Side chains at the interface between a nanobody and a VOC domain-containing protein

Let us begin with the surface that the nanobody covered. On our target, a VOC domain-containing protein, it was a patch of strands and loops rich in tryptophan, tyrosine, proline and leucine. Every structure here was predicted, and every verdict on binding was computed from those structures rather than measured.

The target sequence: MNLNQITVAVTDVPRAIRFYQQLGLQLIVESLPDYARFCCPDGQASFSLSRAEQVPASQTLIYFECAELDQTVARLQAQGIEFSMLPTDQPWLWREAYLQDPDGNPLCLYHAGENRLNPPWRLN

The starting nanobody: QLQLVESGGGLVQAGGSMRLSCAASGSIIGKIYGWHRQAPGKQRELVAAIIRDFIAYDDSVKGRFTISRDNTKNTVYLQMNSLKVEDTAVYYCARYIEDVAYLSYWGQGTQVTVSS

A model of the two together, with the target as the first chain:
């Protein structure tokens, strides 16, 4: 199996398109007002928006890896995006920053490099 | 519910040593534990963590601080040597939830004050 597609609920698809394009996703499918799909240009994954009347709180956290995390976060802050946590080194050898999309969907921008799949404590 | 109880903080002169202890209410085997610290007006920062046999240290404490654990006592330790005024902070024991920084469990913190 390959996990390579996620859909999130949003209340305003055009607003969410602007937000995810600011993050750097490329819009590839659009069916307004109900739907959009992006590709993630640094990989093979896709990401979709589906219109909903309400967006319930979610414990699911979606991660986008950045080659240049601190630079990306600085650019997004300059564009008015708020972060609940700025880039911080974590004990699992990732560097993480936390934010939400306009509907409160939780997101993490991070950099892990080799430590994503091959941390020193990887099971063999 | 997991409870973490820190002890060992206090006042110490620069160049001195201090050991912090963190007693966990359950088994620590196979789990990620460590220490963060927060100086006044600063962000809470990682000091040291232990993940199975791997140990991570912040660069500012390498060679001076040692994290260890006693699985039979469910206790994690931070031995702090060659203390500097810059080490003054509240030190928090943490049980980390890998990948998700905001889901970690924290103790109440113990003050460490290093006087010149």

Residues are numbered sequentially along each chain, without an antibody numbering scheme. At the start, the binder's CDR3 loop lay across target L61, Y63, M85, P91, W92, W94 and Y98, and formed a hydrogen bond to W121. From CDR2, I51 and F54 met target W121, with F54 also reaching L93 and P120, while binder L46 and A49 rested on target P91. Each variant was made from, and compared with, the best design up to that point, which I will call the parent sequence. All substitutions were in the binder.

Variant 1. The predicted outcome of D99→P for engagement of the target was essentially no change. In CDR3, the aspartate had rested against target Y63 and W94, with backbone hydrogen bonds to Y63 and Y98. Proline kept those bonds and traded packing against Y63 for W92, while binder E98 lost its hydrogen bond to target W121. Gains and losses may have cancelled, and the parent sequence stayed.

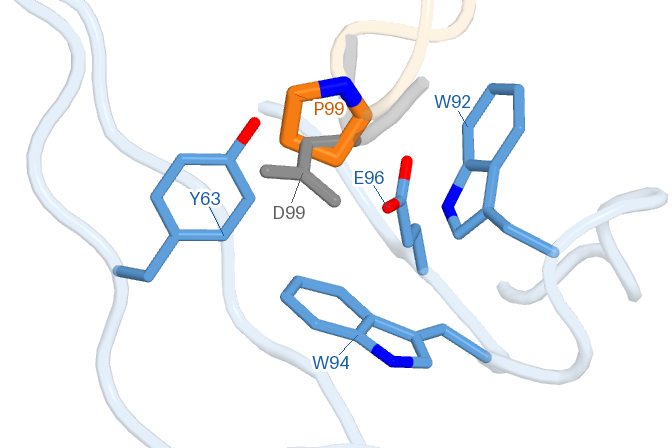
D99→P beside target Y63, W92, W94 and E96, with the old side chain in gray, the new one in orange and target residues in blue. Only one of the repeated predictions is pictured each time, with dashes for its possible hydrogen bonds; only those that persist from model to model count as bonds in the text.

Variant 2. Introducing V100→L gave a decline in predicted binding. This CDR3 valine had sat against target L61, but with leucine the nanobody could not be placed reliably. Leucine is longer and branches farther from the backbone, so it may have fitted poorly despite being hydrophobic too.

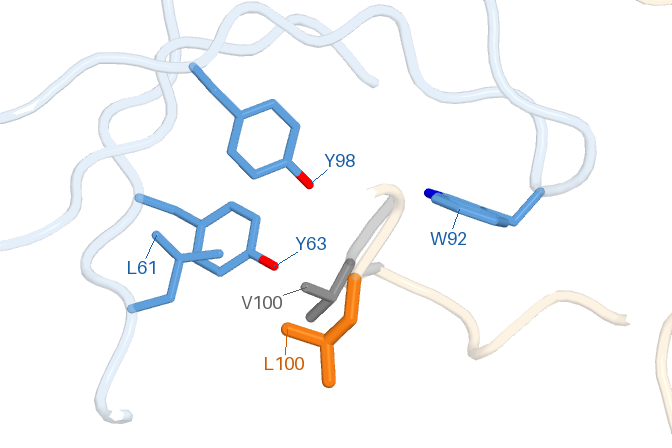
V100→L with target L61, Y63, W92 and Y98.

Variant 3. Predicted affinity following D99→Y turned out lower. No dependable model of the complex emerged, so the fate of the aspartate's contacts with target Y63, W94 and Y98 was unknown. A large ring was plausibly hard to accommodate among those aromatic neighbors.

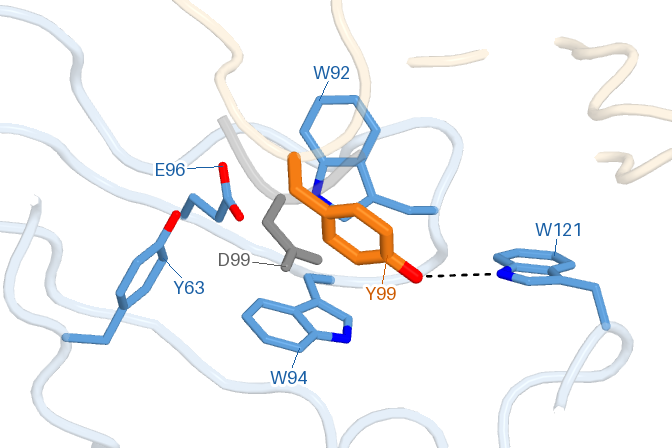
D99→Y among target Y63, W92, W94, E96 and W121.

Variant 4. The combination of I51→M and V100→F was classed as sharply affinity-lowering in the prediction. The original residues had touched target W121 and L61, respectively, whereas the variant had no trustworthy bound arrangement. With both CDR2 and CDR3 altered, neither substitution could be blamed alone.

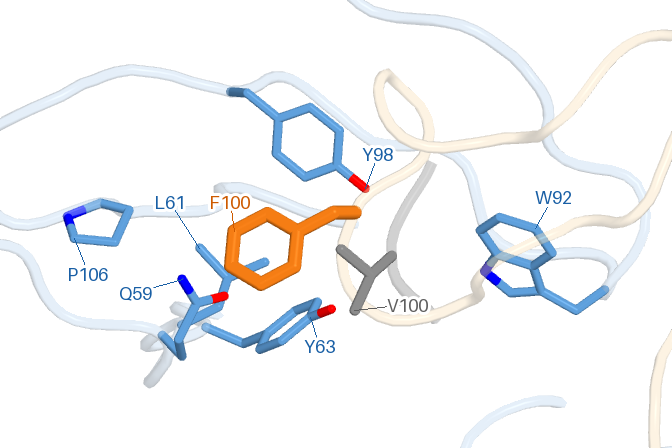
V100→F with nearby target residues, including L61, Y63, W92 and Y98.

Variant 5. The prediction for I32→M put its effect on binding as strongly favorable. Isoleucine at this CDR1 position had made no consistent contact with the target. Methionine reached target P91, W92 and W121, and binder E98 gained packing against W121 as well. Its long, flexible, unbranched side chain probably settled against rings that isoleucine could not reach. This variant became the parent sequence.

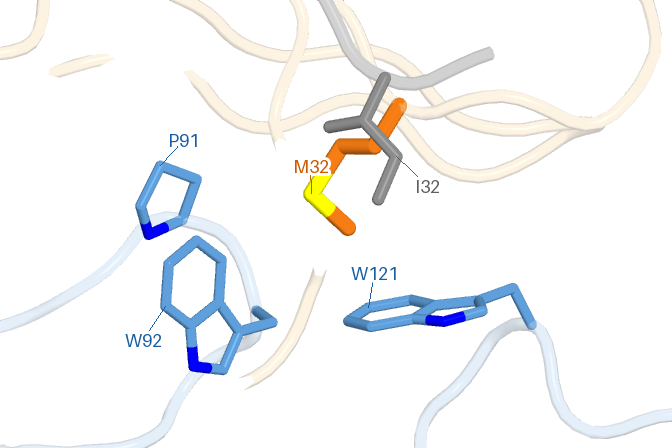
I32→M beside target P91, W92 and W121.

Variant 6. The computed outcome of I97→M with E98→L was no appreciable change in engagement. In CDR3, position 97 lost a marginal contact with target W92. Glutamate 98 had packed against target W92 and W121 and hydrogen-bonded to the latter, while leucine only grazed them. The contacts did not explain why this cost so little, and the pair was not kept.

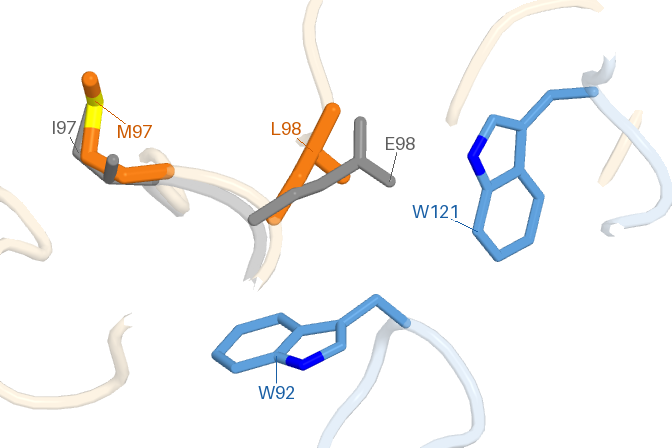
I97→M and E98→L with target W92 and W121.

Variant 7. Putting in I51→Y brought a decline in modelled binding. Tyrosine lay against target W121 just as isoleucine had, so the contacts alone offered no explanation. One possibility is that a rigid ring with a polar tip suited this part of CDR2 less well than a compact aliphatic group.

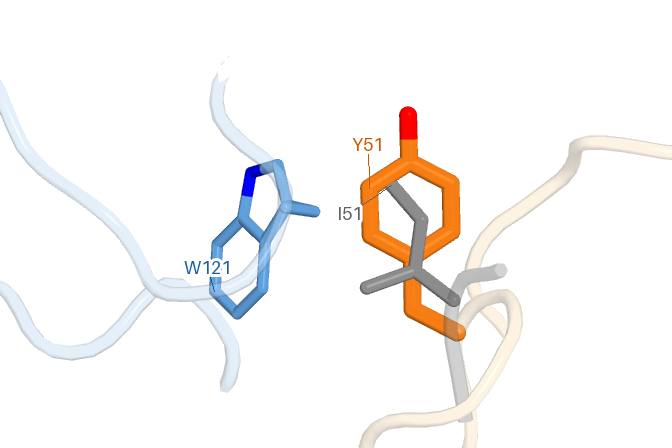
I51→Y next to target W121.

Variant 8. Expected affinity following I97→W was about the same. Both residues merely brushed target W92, so the much larger ring added no substantial contact. Position 97 seemed to lie at the margin of the interface, and the parent sequence kept its isoleucine.

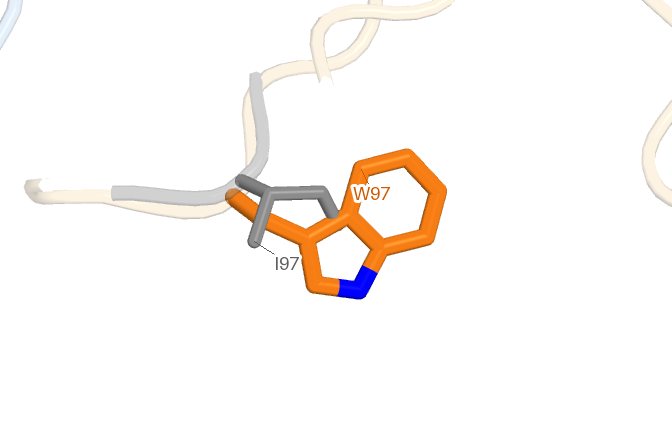
I97→W, with no target residue close enough to be drawn.

Variant 9. D99→P, now made alongside M32, was predicted to be affinity-enhancing. Proline preserved the backbone hydrogen bonds to target Y63 and Y98, kept the packing against Y63 and W94, and added W92. Its small nonpolar ring may have suited these aromatic residues while steadying the loop. Unlike in variant 1, neither the Y63 packing nor binder E98's hydrogen bond was sacrificed. Notice that the same substitution fared differently once position 32 had changed. P99 joined the parent sequence.

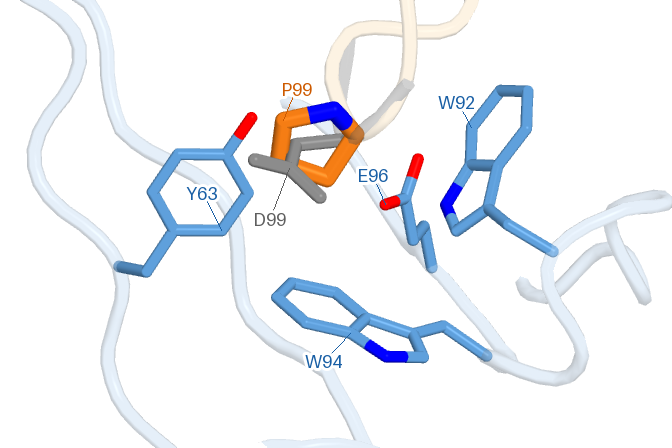
D99→P with target Y63, W92, W94 and E96.

Variant 10. For P99→W, the computed effect on binding was strongly unfavorable. Proline had nestled against target Y63, W92 and W94, but tryptophan left the nanobody's placement uncertain. Taken with the earlier tyrosine, this suggested that position 99 had little room for a large aromatic side chain.

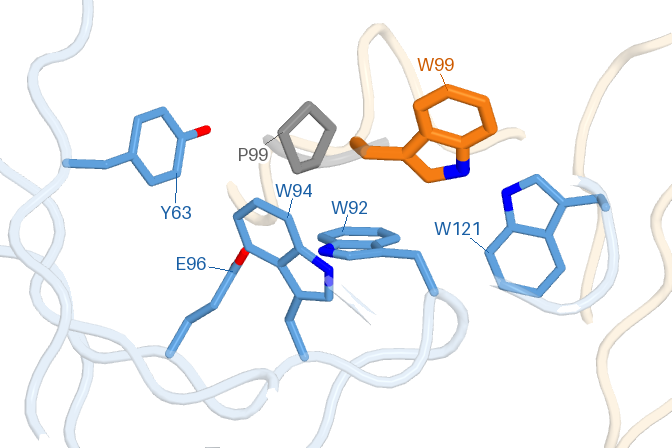
P99→W among target Y63, W92, W94, E96 and W121.

Variant 11. The outcome of I51→W for predicted engagement was a large loss. The new tryptophan still met target W121, but binder E98 lost both its hydrogen bond and its packing there. Extra bulk at position 51 may have disturbed the way other binder residues gathered around that ring.

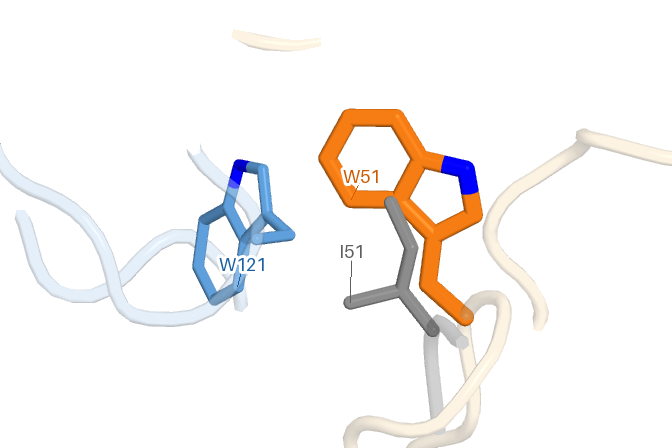
I51→W next to target W121.

Variant 12. With V100→I came a decline in expected binding. Isoleucine maintained the contact with target L61, yet binder E98 again lost its hydrogen bond and packing to target W121. Even one added carbon, with valine's branching preserved, may have been enough to shift CDR3.

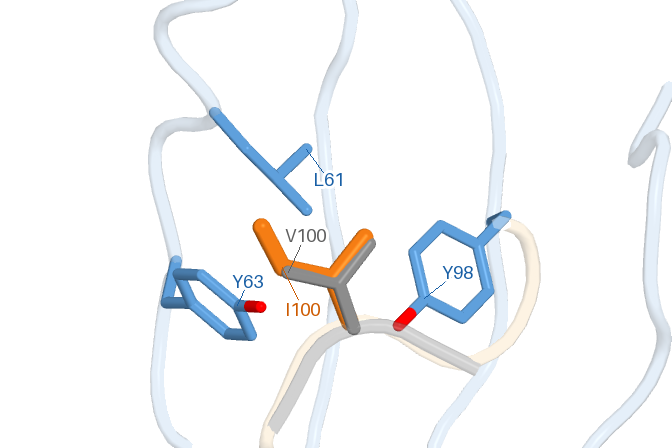
V100→I beside target L61, Y63 and Y98.

Variant 13. Modelled affinity after I51→A came out lower. Alanine still touched target W121, while framework residue L46 of the binder lost contact with target P91. Since both shrinking and enlarging position 51 had been unfavorable, isoleucine's intermediate size and shape probably helped to seat the nanobody.

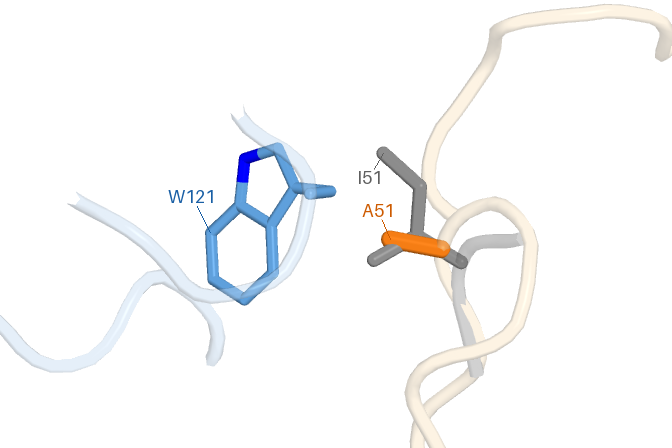
I51→A next to target W121.

Variant 14. The pair R52→M and F54→W was predicted to be affinity-preserving. In CDR2, arginine had hydrogen-bonded to the backbone of target W121, a residue that methionine only skimmed. Tryptophan covered target L93, P120 and W121, as phenylalanine had. The substitutions may each have been neutral or may have offset one another, and neither was carried forward.

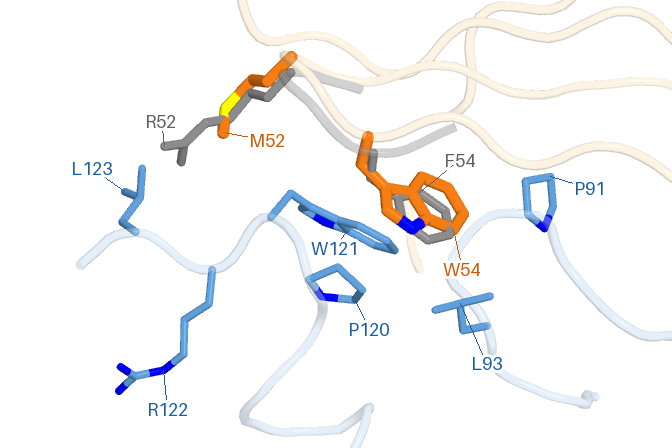
R52→M and F54→W with target residues including L93, P120 and W121.

Variant 15. For A56→L together with S104→T, the modelled effect on binding was favorable. Alanine 56 in CDR2 had lacked any lasting contact, whereas leucine reached the nonpolar ring of target P91. Position 104 in CDR3 made no regular contact as either serine or threonine. The new packing offered a plausible explanation, but neither substitution was tested alone, so the credit belonged to the pair. Both entered the parent sequence.

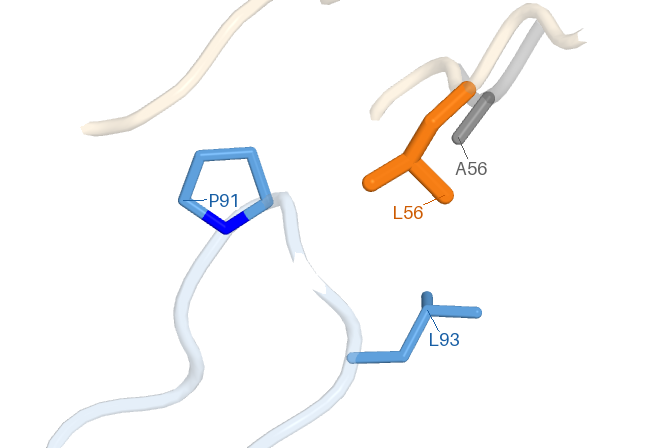
A56→L beside target P91 and L93.

Variant 16. The predicted result of V100→M was a loss in engagement of the target. Methionine lay against target L61 as valine had, and the contacts revealed no cause. Still, every replacement tried here had been larger than valine, which suggested a space too restricted even for a flexible chain.

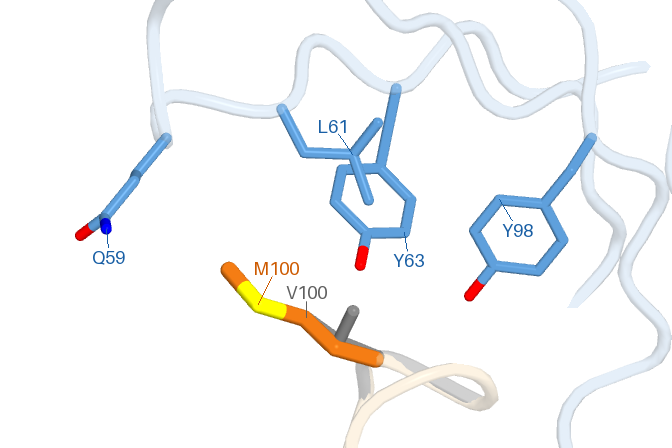
V100→M with target Q59, L61, Y63 and Y98.

Variant 17. Introducing M32→Y produced a steep decline in computed binding. Where methionine had spanned target P91, W92 and W121, tyrosine made only glancing contact with W121, and binder E98 lost its hydrogen bond and packing to that residue. New contacts from binder I51 to target P91 and binder R52 to target W121 did not compensate. A rigid ring apparently could not follow methionine's path.

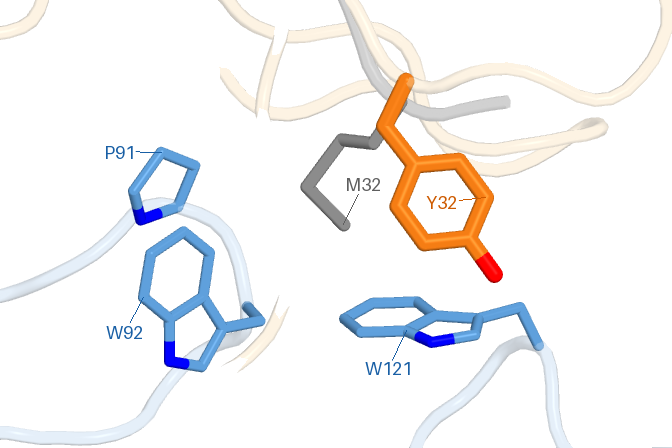
M32→Y beside target P91, W92 and W121.

Variant 18. Predicted affinity following F54→Y and Y96→M turned out much lower. Tyrosine 54 retained the contacts with target L93, P120 and W121. In CDR3, methionine 96 kept target P91 but lost W92. Removing the contact between aromatic rings may have been costly, although the added hydroxyl at position 54 could also have contributed.

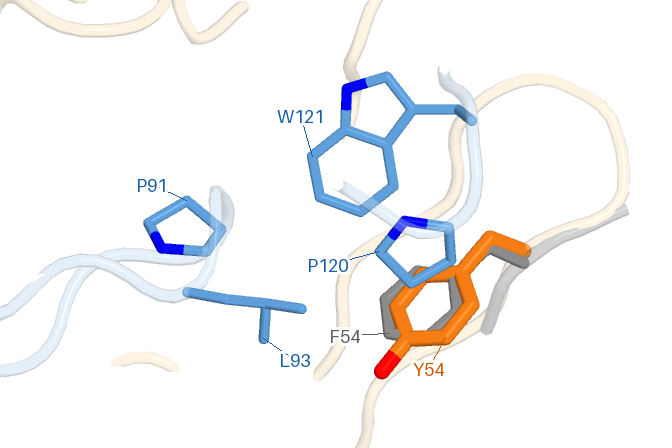
F54→Y with target P91, L93, P120 and W121.

Variant 19. The combination of I51→L and Y96→L was computed to be strongly affinity-lowering. Leucine 51 stayed against target W121, while leucine 96 held on to target P91 and lost W92. This echoed the previous variant and pointed toward a role for the binder's Y96 ring. However, position 51 was itself sensitive, so the two effects could not be separated.

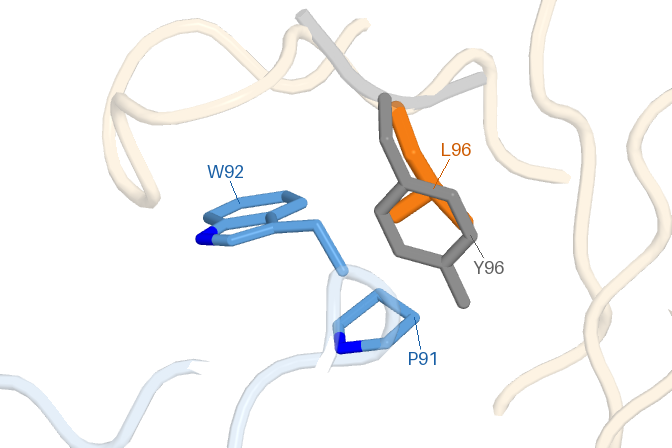
Y96→L beside target P91 and W92.

The best design overall was variant 15, which carried I32→M, A56→L, D99→P and S104→T. Its predicted binding was far better than that of the starting nanobody, and its interface was modelled with confidence.

Its sequence: QLQLVESGGGLVQAGGSMRLSCAASGSIIGKMYGWHRQAPGKQRELVAAIIRDFILYDDSVKGRFTISRDNTKNTVYLQMNSLKVEDTAVYYCARYIEPVAYLTYWGQGTQVTVSS

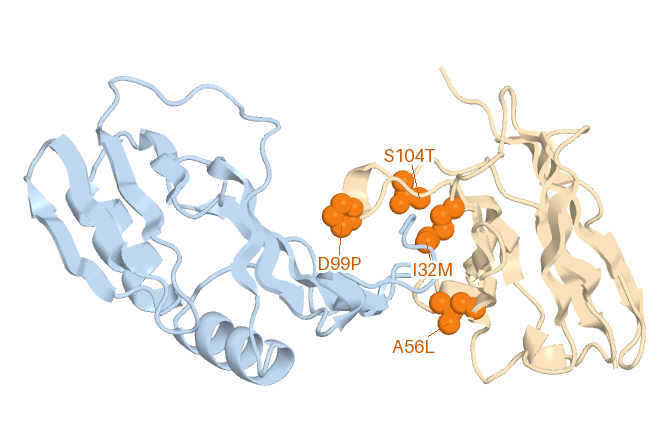
The whole final complex, with the target in pale blue, the binder in pale orange and the side chains that differ from the start as orange spheres.

So what did this target want from a binder? The predictions favored closely fitted, largely nonpolar side chains around target P91, W92 and W121. On the binder, that meant a flexible methionine at 32, a medium-sized isoleucine at 51, and probably aromatic rings at 54 and 96. Leucine at 56, favored together with threonine at 104, joined binder L46 against target P91. Along CDR3, the predictions favored proline at 99 once M32 was present, and a small valine at 100 against target L61. Binder A101 and Y102 also carried contacts around target Y98, though they were never varied.

The predictions were more forgiving at binder position 97 and, in paired substitutions, at 52 and 98. What they advised against was a large aromatic residue at 32, 51 or 99, alanine at 51, a side chain larger than valine at 100 and, less certainly, removal of the ring at 96. For all the aromatic residues on this surface, adding more to the binder never improved predicted binding, and the favored side chains were those that appeared to reach the target's rings without displacing their neighbors.